# Tuning a nanobody against a YcfA family protein, one mutation at a time

The target is a YcfA family protein, or possibly one domain of it, and the binder is a 120-residue nanobody.

Target sequence: MPAWKAIKWRELVIFLKEAGFEGPYSGGKHQYLVKGELKLTIPNPHEADISIGLLSKILKQAHISRDEWEKL

Starting nanobody: QVQLQESGGGLVQAGGSLRLSCAASGSISSVDSVGWYRQAPGKQRELVAAIISGDSTAYANSVKGRFTISRDNAANTVYLQMNSLKPEDTAVYYCNVLRRRRIGGIDDYWGQGTQVTVSS

Backbone model:
């Protein structure tokens, strides 16, 4: 299960896909994933790690609670 | 445990091509994520290309259209085809495997790296 800490961009995408998102897709300046009508924007894969602050913001936008995230 | 060994690096002129290989000593599952990173002197290591799951791939913007990641599951090998090489592609290239564990987390395996040098 993913820890509540900084993670690699690839790890973020792996766990989001396990949560039912499809992608990633390129949207110009950003990449995004989709789940139903929800479009979730994520950074491009140019950085080694996603900070825990950014992870928290992404998961809020994805409607994924910390409990749900840690169960993946 | 998986040990990874890169090969195929070297010196090439701008506009040229190289194909990197990454041989794994243990089995790599079709569900493992495989990828290539690179690190130039004085810079942070960056993701170049990855197969995230199944056929899902990702590329750094700086290499899109020029680099192609692929895998041969029977040969337990990951490849990076690098075309239209530029001097700014000069770096040590690292193979990486992320293995989803059955109980919690992801195991992270790295190769030792192979030098790619692109001369103008």
């Amino acid at each position: 299960m993913p820890a509540w800490k900084a993670i690699k961009w690839r790890e973020l995408v792996i766990f989001l896909k396990e949560a039912g998102f499809e992608g990633p897709y390129s949207g110009g300046k950003h990449q995004y994933l989709v789940k139903g009508e929800l479009k979730l924007t994520i950074p491009n894969p140019h950085e080694a790690d996603i900070s825990i602050g950014l992870l928290s913001k992404i998961l809020k936008q994805a409607h994924i609670s910390r409990d749900e995230w840690e169960k993946l | 445990q998986v040990q990874l060994q890169e090969s195929g690096g070297g010196l090439v002129q701008a506009g040229g091509s190289l194909r990197l290989s990454c041989a794994a000593s243990g089995s790599i599952s079709s569900v493992d994520s495989v990828g290539w990173y690179r690190q130039a002197p004085g810079k942070q290591r960056e993701l170049v290309a990855a197969i995230i799951s199944g056929d899902s791939t990702a590329y750094a913007n700086s290499v899109k259209g020029r680099f192609t990641i692929s895998r041969d599951n029977a040969a337990n090998t990951v490849y990076l085809q690098m075309n239209s090489l530029k001097p700014e592609d000069t770096a040590v290239y690292y193979c990486n495997v992320l293995r989803r564990r059955r109980i919690g987390g992801i195991d992270d395996y790295w190769g030792q790296g192979t030098q790619v040098t692109v001369s103008s």

The site on the target takes in the helical residues W9, R10, E11, V13, I14, F15, K17 and E18, the strand residue Q31, and loop residues including M1, G23, P24, P45 and L72. Numbering runs sequentially along each chain and follows no antibody scheme.

Every structure and binding outcome here is a computed prediction, with no measurement behind it. Each round mutates the current lead, the best design so far, and is judged against it.

## Round 1: N96->L

Applied to the starting nanobody, N96->L is predicted to be detrimental to binding. N96, in CDR3, hydrogen-bonds to the target's R10. Leucine is similar in size, but its side chain cannot form hydrogen bonds, and the variant cannot be placed reliably on the target. This suggests that the arginine needs a polar partner here. The starting design remains the current lead.

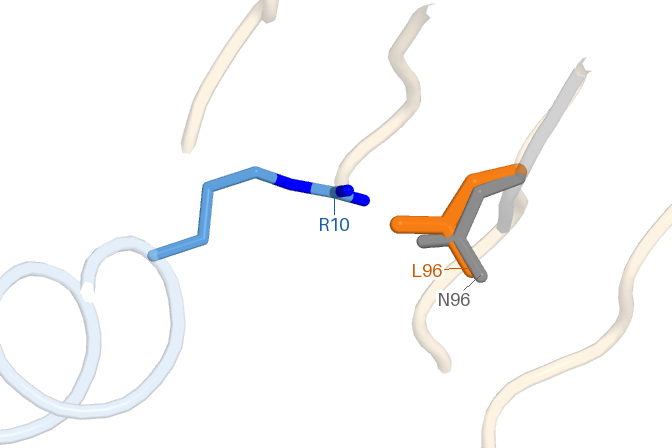
N96->L laid onto the earlier design's pose, with the old side chain in gray, the new one in orange and the target's R10 in blue. Here and below, any dashes link polar atoms that lie close in one sampled model; the text follows the consensus of the predictions, so the two can differ.

## Round 2: S53->A

Here is the call for S53->A: predicted binding is flat. This CDR2 residue only grazes the target's K17, as either serine or alanine, so the hydroxyl seems to contribute little. The binder's L47 also loses contact with the target's W9, at no evident cost. Serine stays.

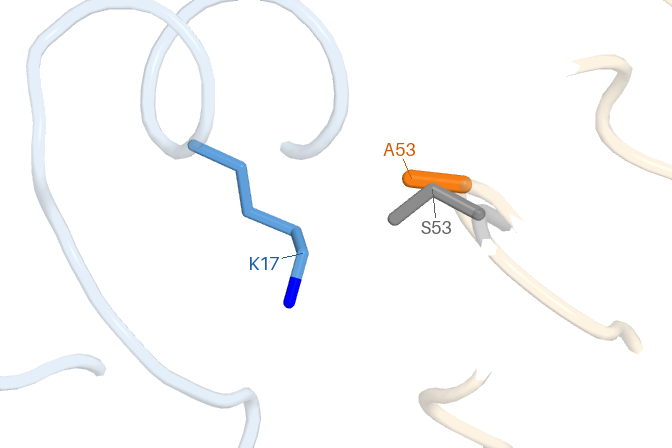
S53->A beside the target's K17.

## Round 3: A50->W

In silico, A50->W should leave affinity about where it is. The CDR2 alanine rests against the target's R10, whereas tryptophan reaches its W9 and P45. Meanwhile, the binder's L47 and I52 lose contact with W9, and its S56 loses a hydrogen bond to the target's G23 backbone. The new packing probably just replaces what it displaces, and the mutation is not kept.

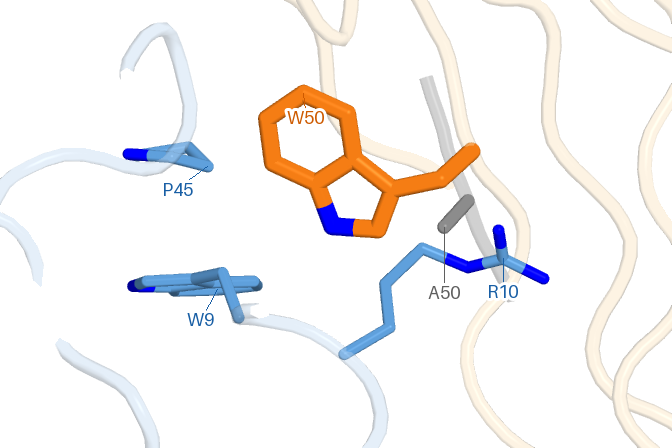
A50->W with the target's W9, R10 and P45.

## Round 4: I52->F

For the I52->F variant, we'd expect stronger binding than the current lead's. Isoleucine at this CDR2 position meets the target's W9, V13 and P24. Phenylalanine keeps those contacts and extends to R10, I14 and K17.

A broad ring plausibly covers this patch better, since even arginine and lysine offer nonpolar stems to lie against. The gain comes despite the loss of a salt bridge between the binder's D108 and the target's K8. I52->F is carried forward.

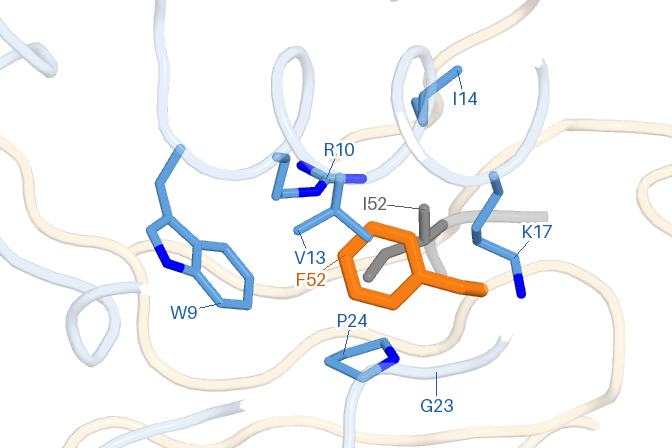
I52->F among the target's W9, R10, V13, I14, K17, G23 and P24.

## Round 5: R100->M

The predicted binding outcome for R100->M, compared with the current lead, is a large loss. R100, in CDR3, lies against the target's F15 and E18, forms a salt bridge with E18 and hydrogen-bonds to the backbone of L72. Methionine keeps a long, flexible chain but lacks the charged tip, and no dependable binding pose emerges. Those polar links likely anchor the loop, so arginine stays.

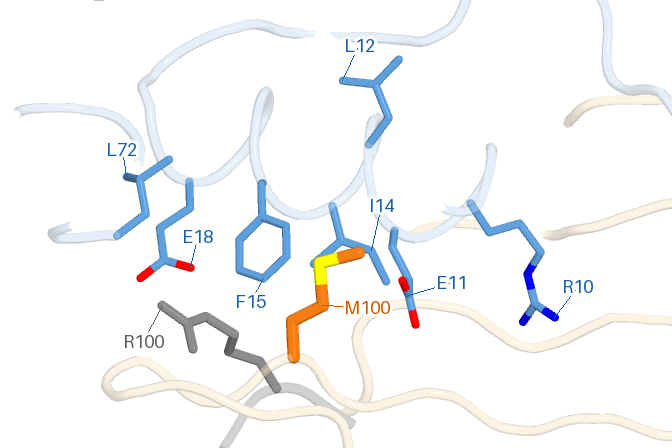
R100->M laid onto the earlier design's pose, with target residues including F15, E18 and L72.

## Round 6: F52->Q

The F52->Q variant's computed affinity falls sharply. Glutamine puts a polar amide where the CDR2 ring spans the target's W9, R10, V13, I14, K17 and P24, and the modelled complex becomes uncertain. Taken with the isoleucine comparison, this points to a need for a large hydrophobic side chain. The current lead keeps F52.

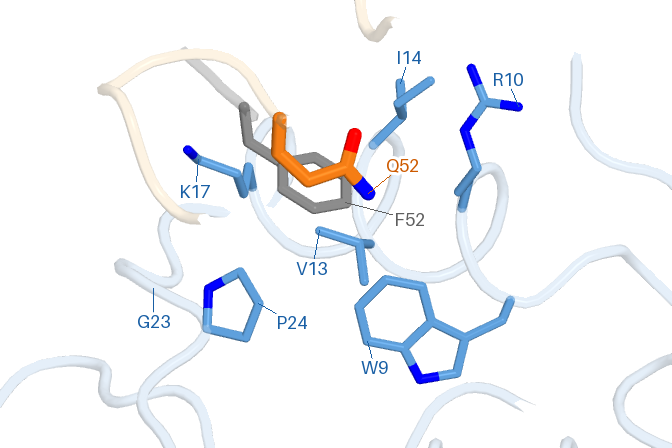
F52->Q with target residues including W9, V13, I14 and P24.

## Round 7: I103->R

Applied to the current lead, I103->R is predicted to benefit binding. The CDR3 isoleucine has no lasting contact with the target, and arginine only brushes its M1. Elsewhere, the binder's N96 gains a backbone hydrogen bond to the target's R10.

Arginine may suit an exposed position better or help the loop settle, but its own contacts do not explain the gain. I103->R joins I52->F in the current lead.

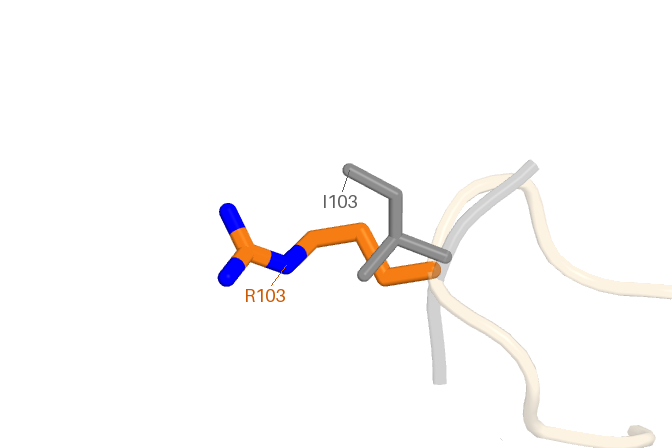
I103->R, with no target residue close enough to draw.

## Round 8: D32->E

The call for D32->E is that predicted binding drops steeply. In CDR1, both aspartate and glutamate touch the target's I14 and sit near its negatively charged E18. The longer side chain might worsen the repulsion, though the unchanged contacts leave so large a loss unexplained. Even a conservative mutation can matter, and this one is dropped.

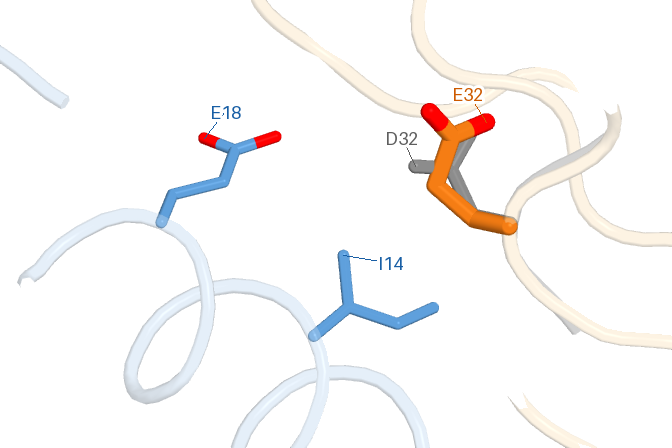
D32->E beside the target's I14 and E18.

## Round 9: G104->Q

In silico, G104->Q should not appreciably alter affinity. In the current lead, this CDR3 glycine makes a backbone-to-backbone hydrogen bond with the target's M1, while glutamine keeps only a glancing contact. A bond to the end of a chain, which is often mobile, may be worth little. Glycine stays.

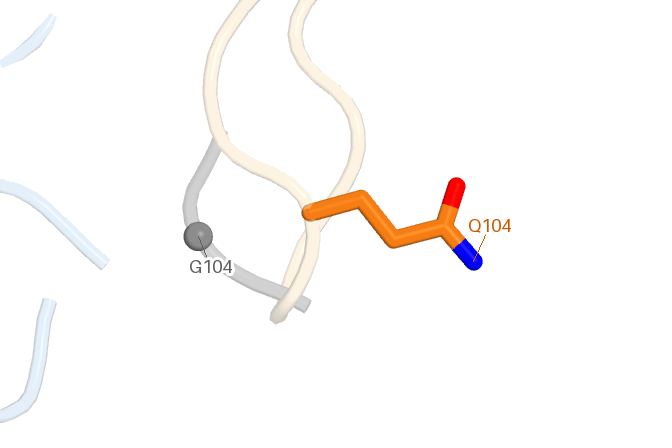
G104->Q with the old binder laid onto the new pose and no target residue near enough to draw.

## Round 10: I106->F

For I106->F, we'd expect binding to be weaker than the current lead's. Either side chain at this CDR3 position nestles against the target's E11, I14 and F15, so the ring adds bulk without finding new partners. Branched isoleucine may fit the helix surface better, although the contacts alone do not show why. I106 is retained.

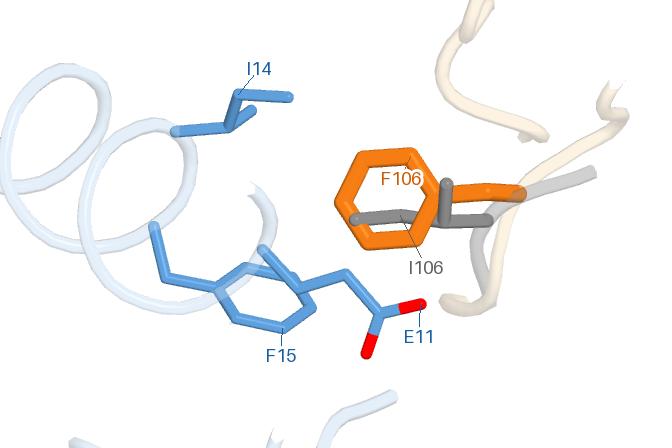
I106->F against the target's E11, I14 and F15.

## Round 11: A58->F

Set against the current lead, the modelled binding outcome for A58->F is a gain. Alanine at this CDR2 position reaches only the target's W9, while phenylalanine also meets Q31 and P45. Aromatic rings pair well with tryptophan and proline, which probably outweighs the lost packing between the binder's A50 and the target's R10. The current lead becomes I52->F + A58->F + I103->R.

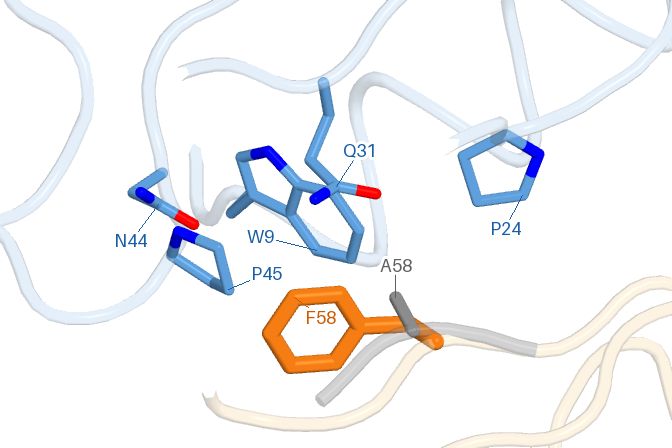
A58->F with the target's W9, P24, Q31, N44 and P45.

## Round 12: A50->Y

The A50->Y variant's predicted affinity decreases greatly. Alanine in CDR2 now only skims the target's R10. Tyrosine presses against that arginine, and the binder's D108 gains a salt bridge to it. However, the binder's S33 loses its backbone hydrogen bond to the same residue, and its D32 parts from the target's I14 and E18.

The ring may be disturbing how CDR1 sits on the helix. Size alone is an incomplete explanation, since tryptophan, which meets different target residues, is tolerated here in the starting design. Alanine stays.

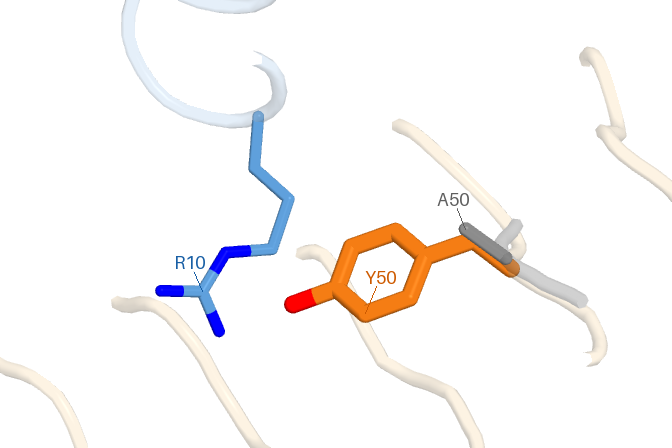
A50->Y beside the target's R10.

## Round 13: D108->E

In this nanobody, D108->E is predicted to be neutral for binding. The CDR3 aspartate has no persistent partner on the target in the current lead, and glutamate's extra reach finds none either. With apparently little at stake at this position, the current lead is unchanged.

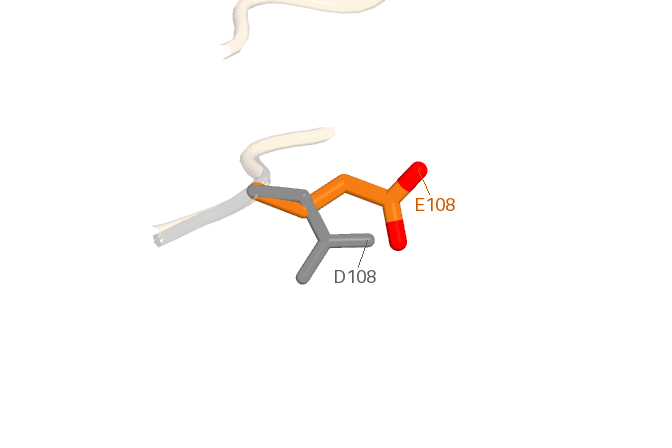
D108->E, with no target residue within drawing range.

## Round 14: V31->G

Here is the call for V31->G: computed binding holds level. Neither valine nor glycine at this CDR1 position engages the target consistently. The neighboring binder residue D32 loses its packing against the target's I14 but also escapes the like charge of E18, and these effects may cancel. Valine is kept.

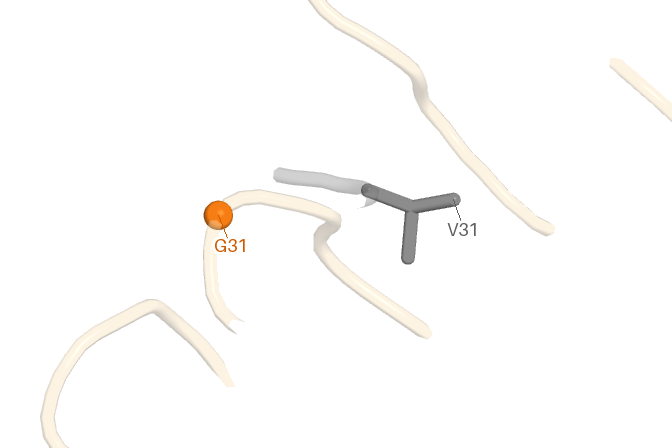
V31->G with the old binder laid onto the new pose and no target residue close enough to show.

## Round 15: G104->Q

In silico, G104->Q, now tried with F58 in place, should again leave affinity about the same. The CDR3 backbone hydrogen bond with the target's M1 once more gives way to a faint touch. Seeing this in both backgrounds strengthens the inference that the bond is dispensable. The mutation is not adopted.

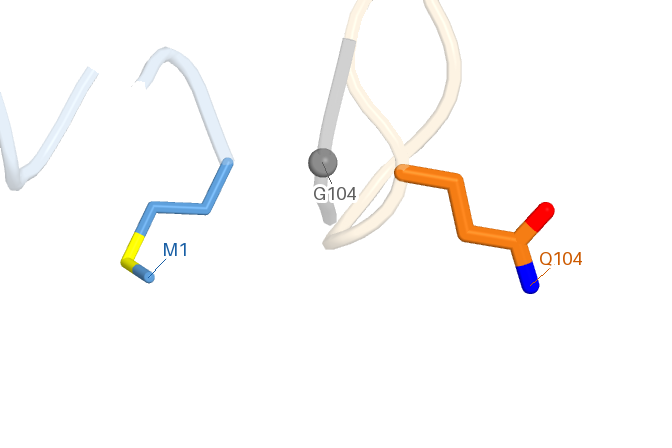
G104->Q near the target's M1.

## Round 16: L98->K

For the L98->K variant, we'd expect far weaker binding than the current lead's. L98, in CDR3, sits against the target's R10 and I14, and with lysine there the nanobody finds no convincing pose. The likely problem is that a positive charge lands between an arginine that repels it and an isoleucine that cannot solvate it. Leucine stays.

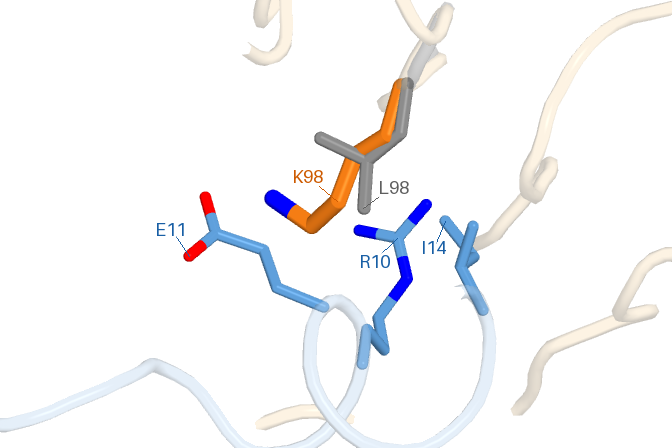
L98->K laid onto the earlier design's pose, with the target's R10, E11 and I14.

## Round 17: S53->Q

Compared with the current lead, the predicted binding outcome for S53->Q is a wash. By this stage the CDR2 serine makes a backbone hydrogen bond to the target's K17, whereas glutamine hardly reaches that lysine. As with alanine earlier, the position seems to contribute little. Serine remains.

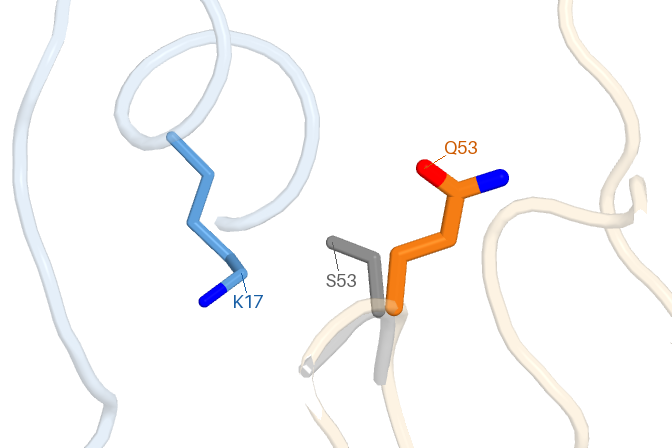
S53->Q beside the target's K17.

## The final design

The best design is I52->F + A58->F + I103->R. It is predicted to bind far better than the starting nanobody, with moderate confidence in the modelled interface.

Final sequence: QVQLQESGGGLVQAGGSLRLSCAASGSISSVDSVGWYRQAPGKQRELVAAIFSGDSTFYANSVKGRFTISRDNAANTVYLQMNSLKPEDTAVYYCNVLRRRRRGGIDDYWGQGTQVTVSS

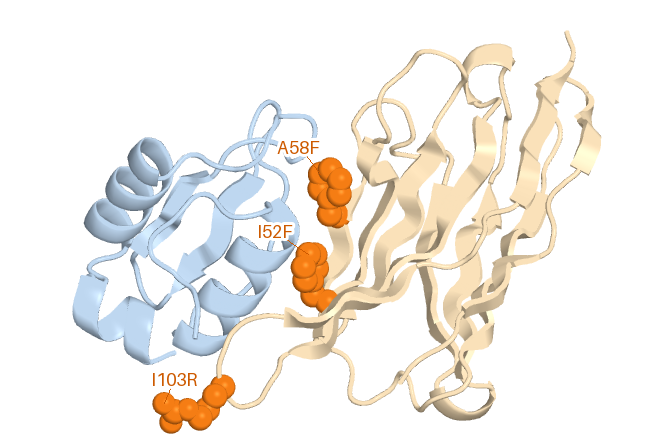
The whole final complex, with the target in pale blue, the binder in pale orange and the side chains changed by I52->F + A58->F + I103->R as orange spheres.

## What this target wants from a binder

The predictions favor broad hydrophobic coverage around the target's W9. Phenylalanine supplies it at binder positions 52 and 58, in each case keeping the position's earlier contacts and reaching new ones. Near the target's I14, they favor the aliphatic L98 and I106 of CDR3.

They also favor polar partners for the helix's charges. The binder's R100 pairs with the target's E18, and the binder's N96 hydrogen-bonds to the target's R10, as do its untested S33 and Y37. Arginine is preferred to isoleucine at binder position 103 for less clear reasons, while the mutations tried at 31, 53, 104 and 108 make little difference.

On the binder, the predictions argue against placing a polar or charged group at 52 or 98, removing the polar groups at 96 or 100, and lengthening the acid at 32. They also reward aromatic rings only in the right place: tryptophan at 50 brings no gain, and tyrosine at 50 and phenylalanine at 106 are best avoided.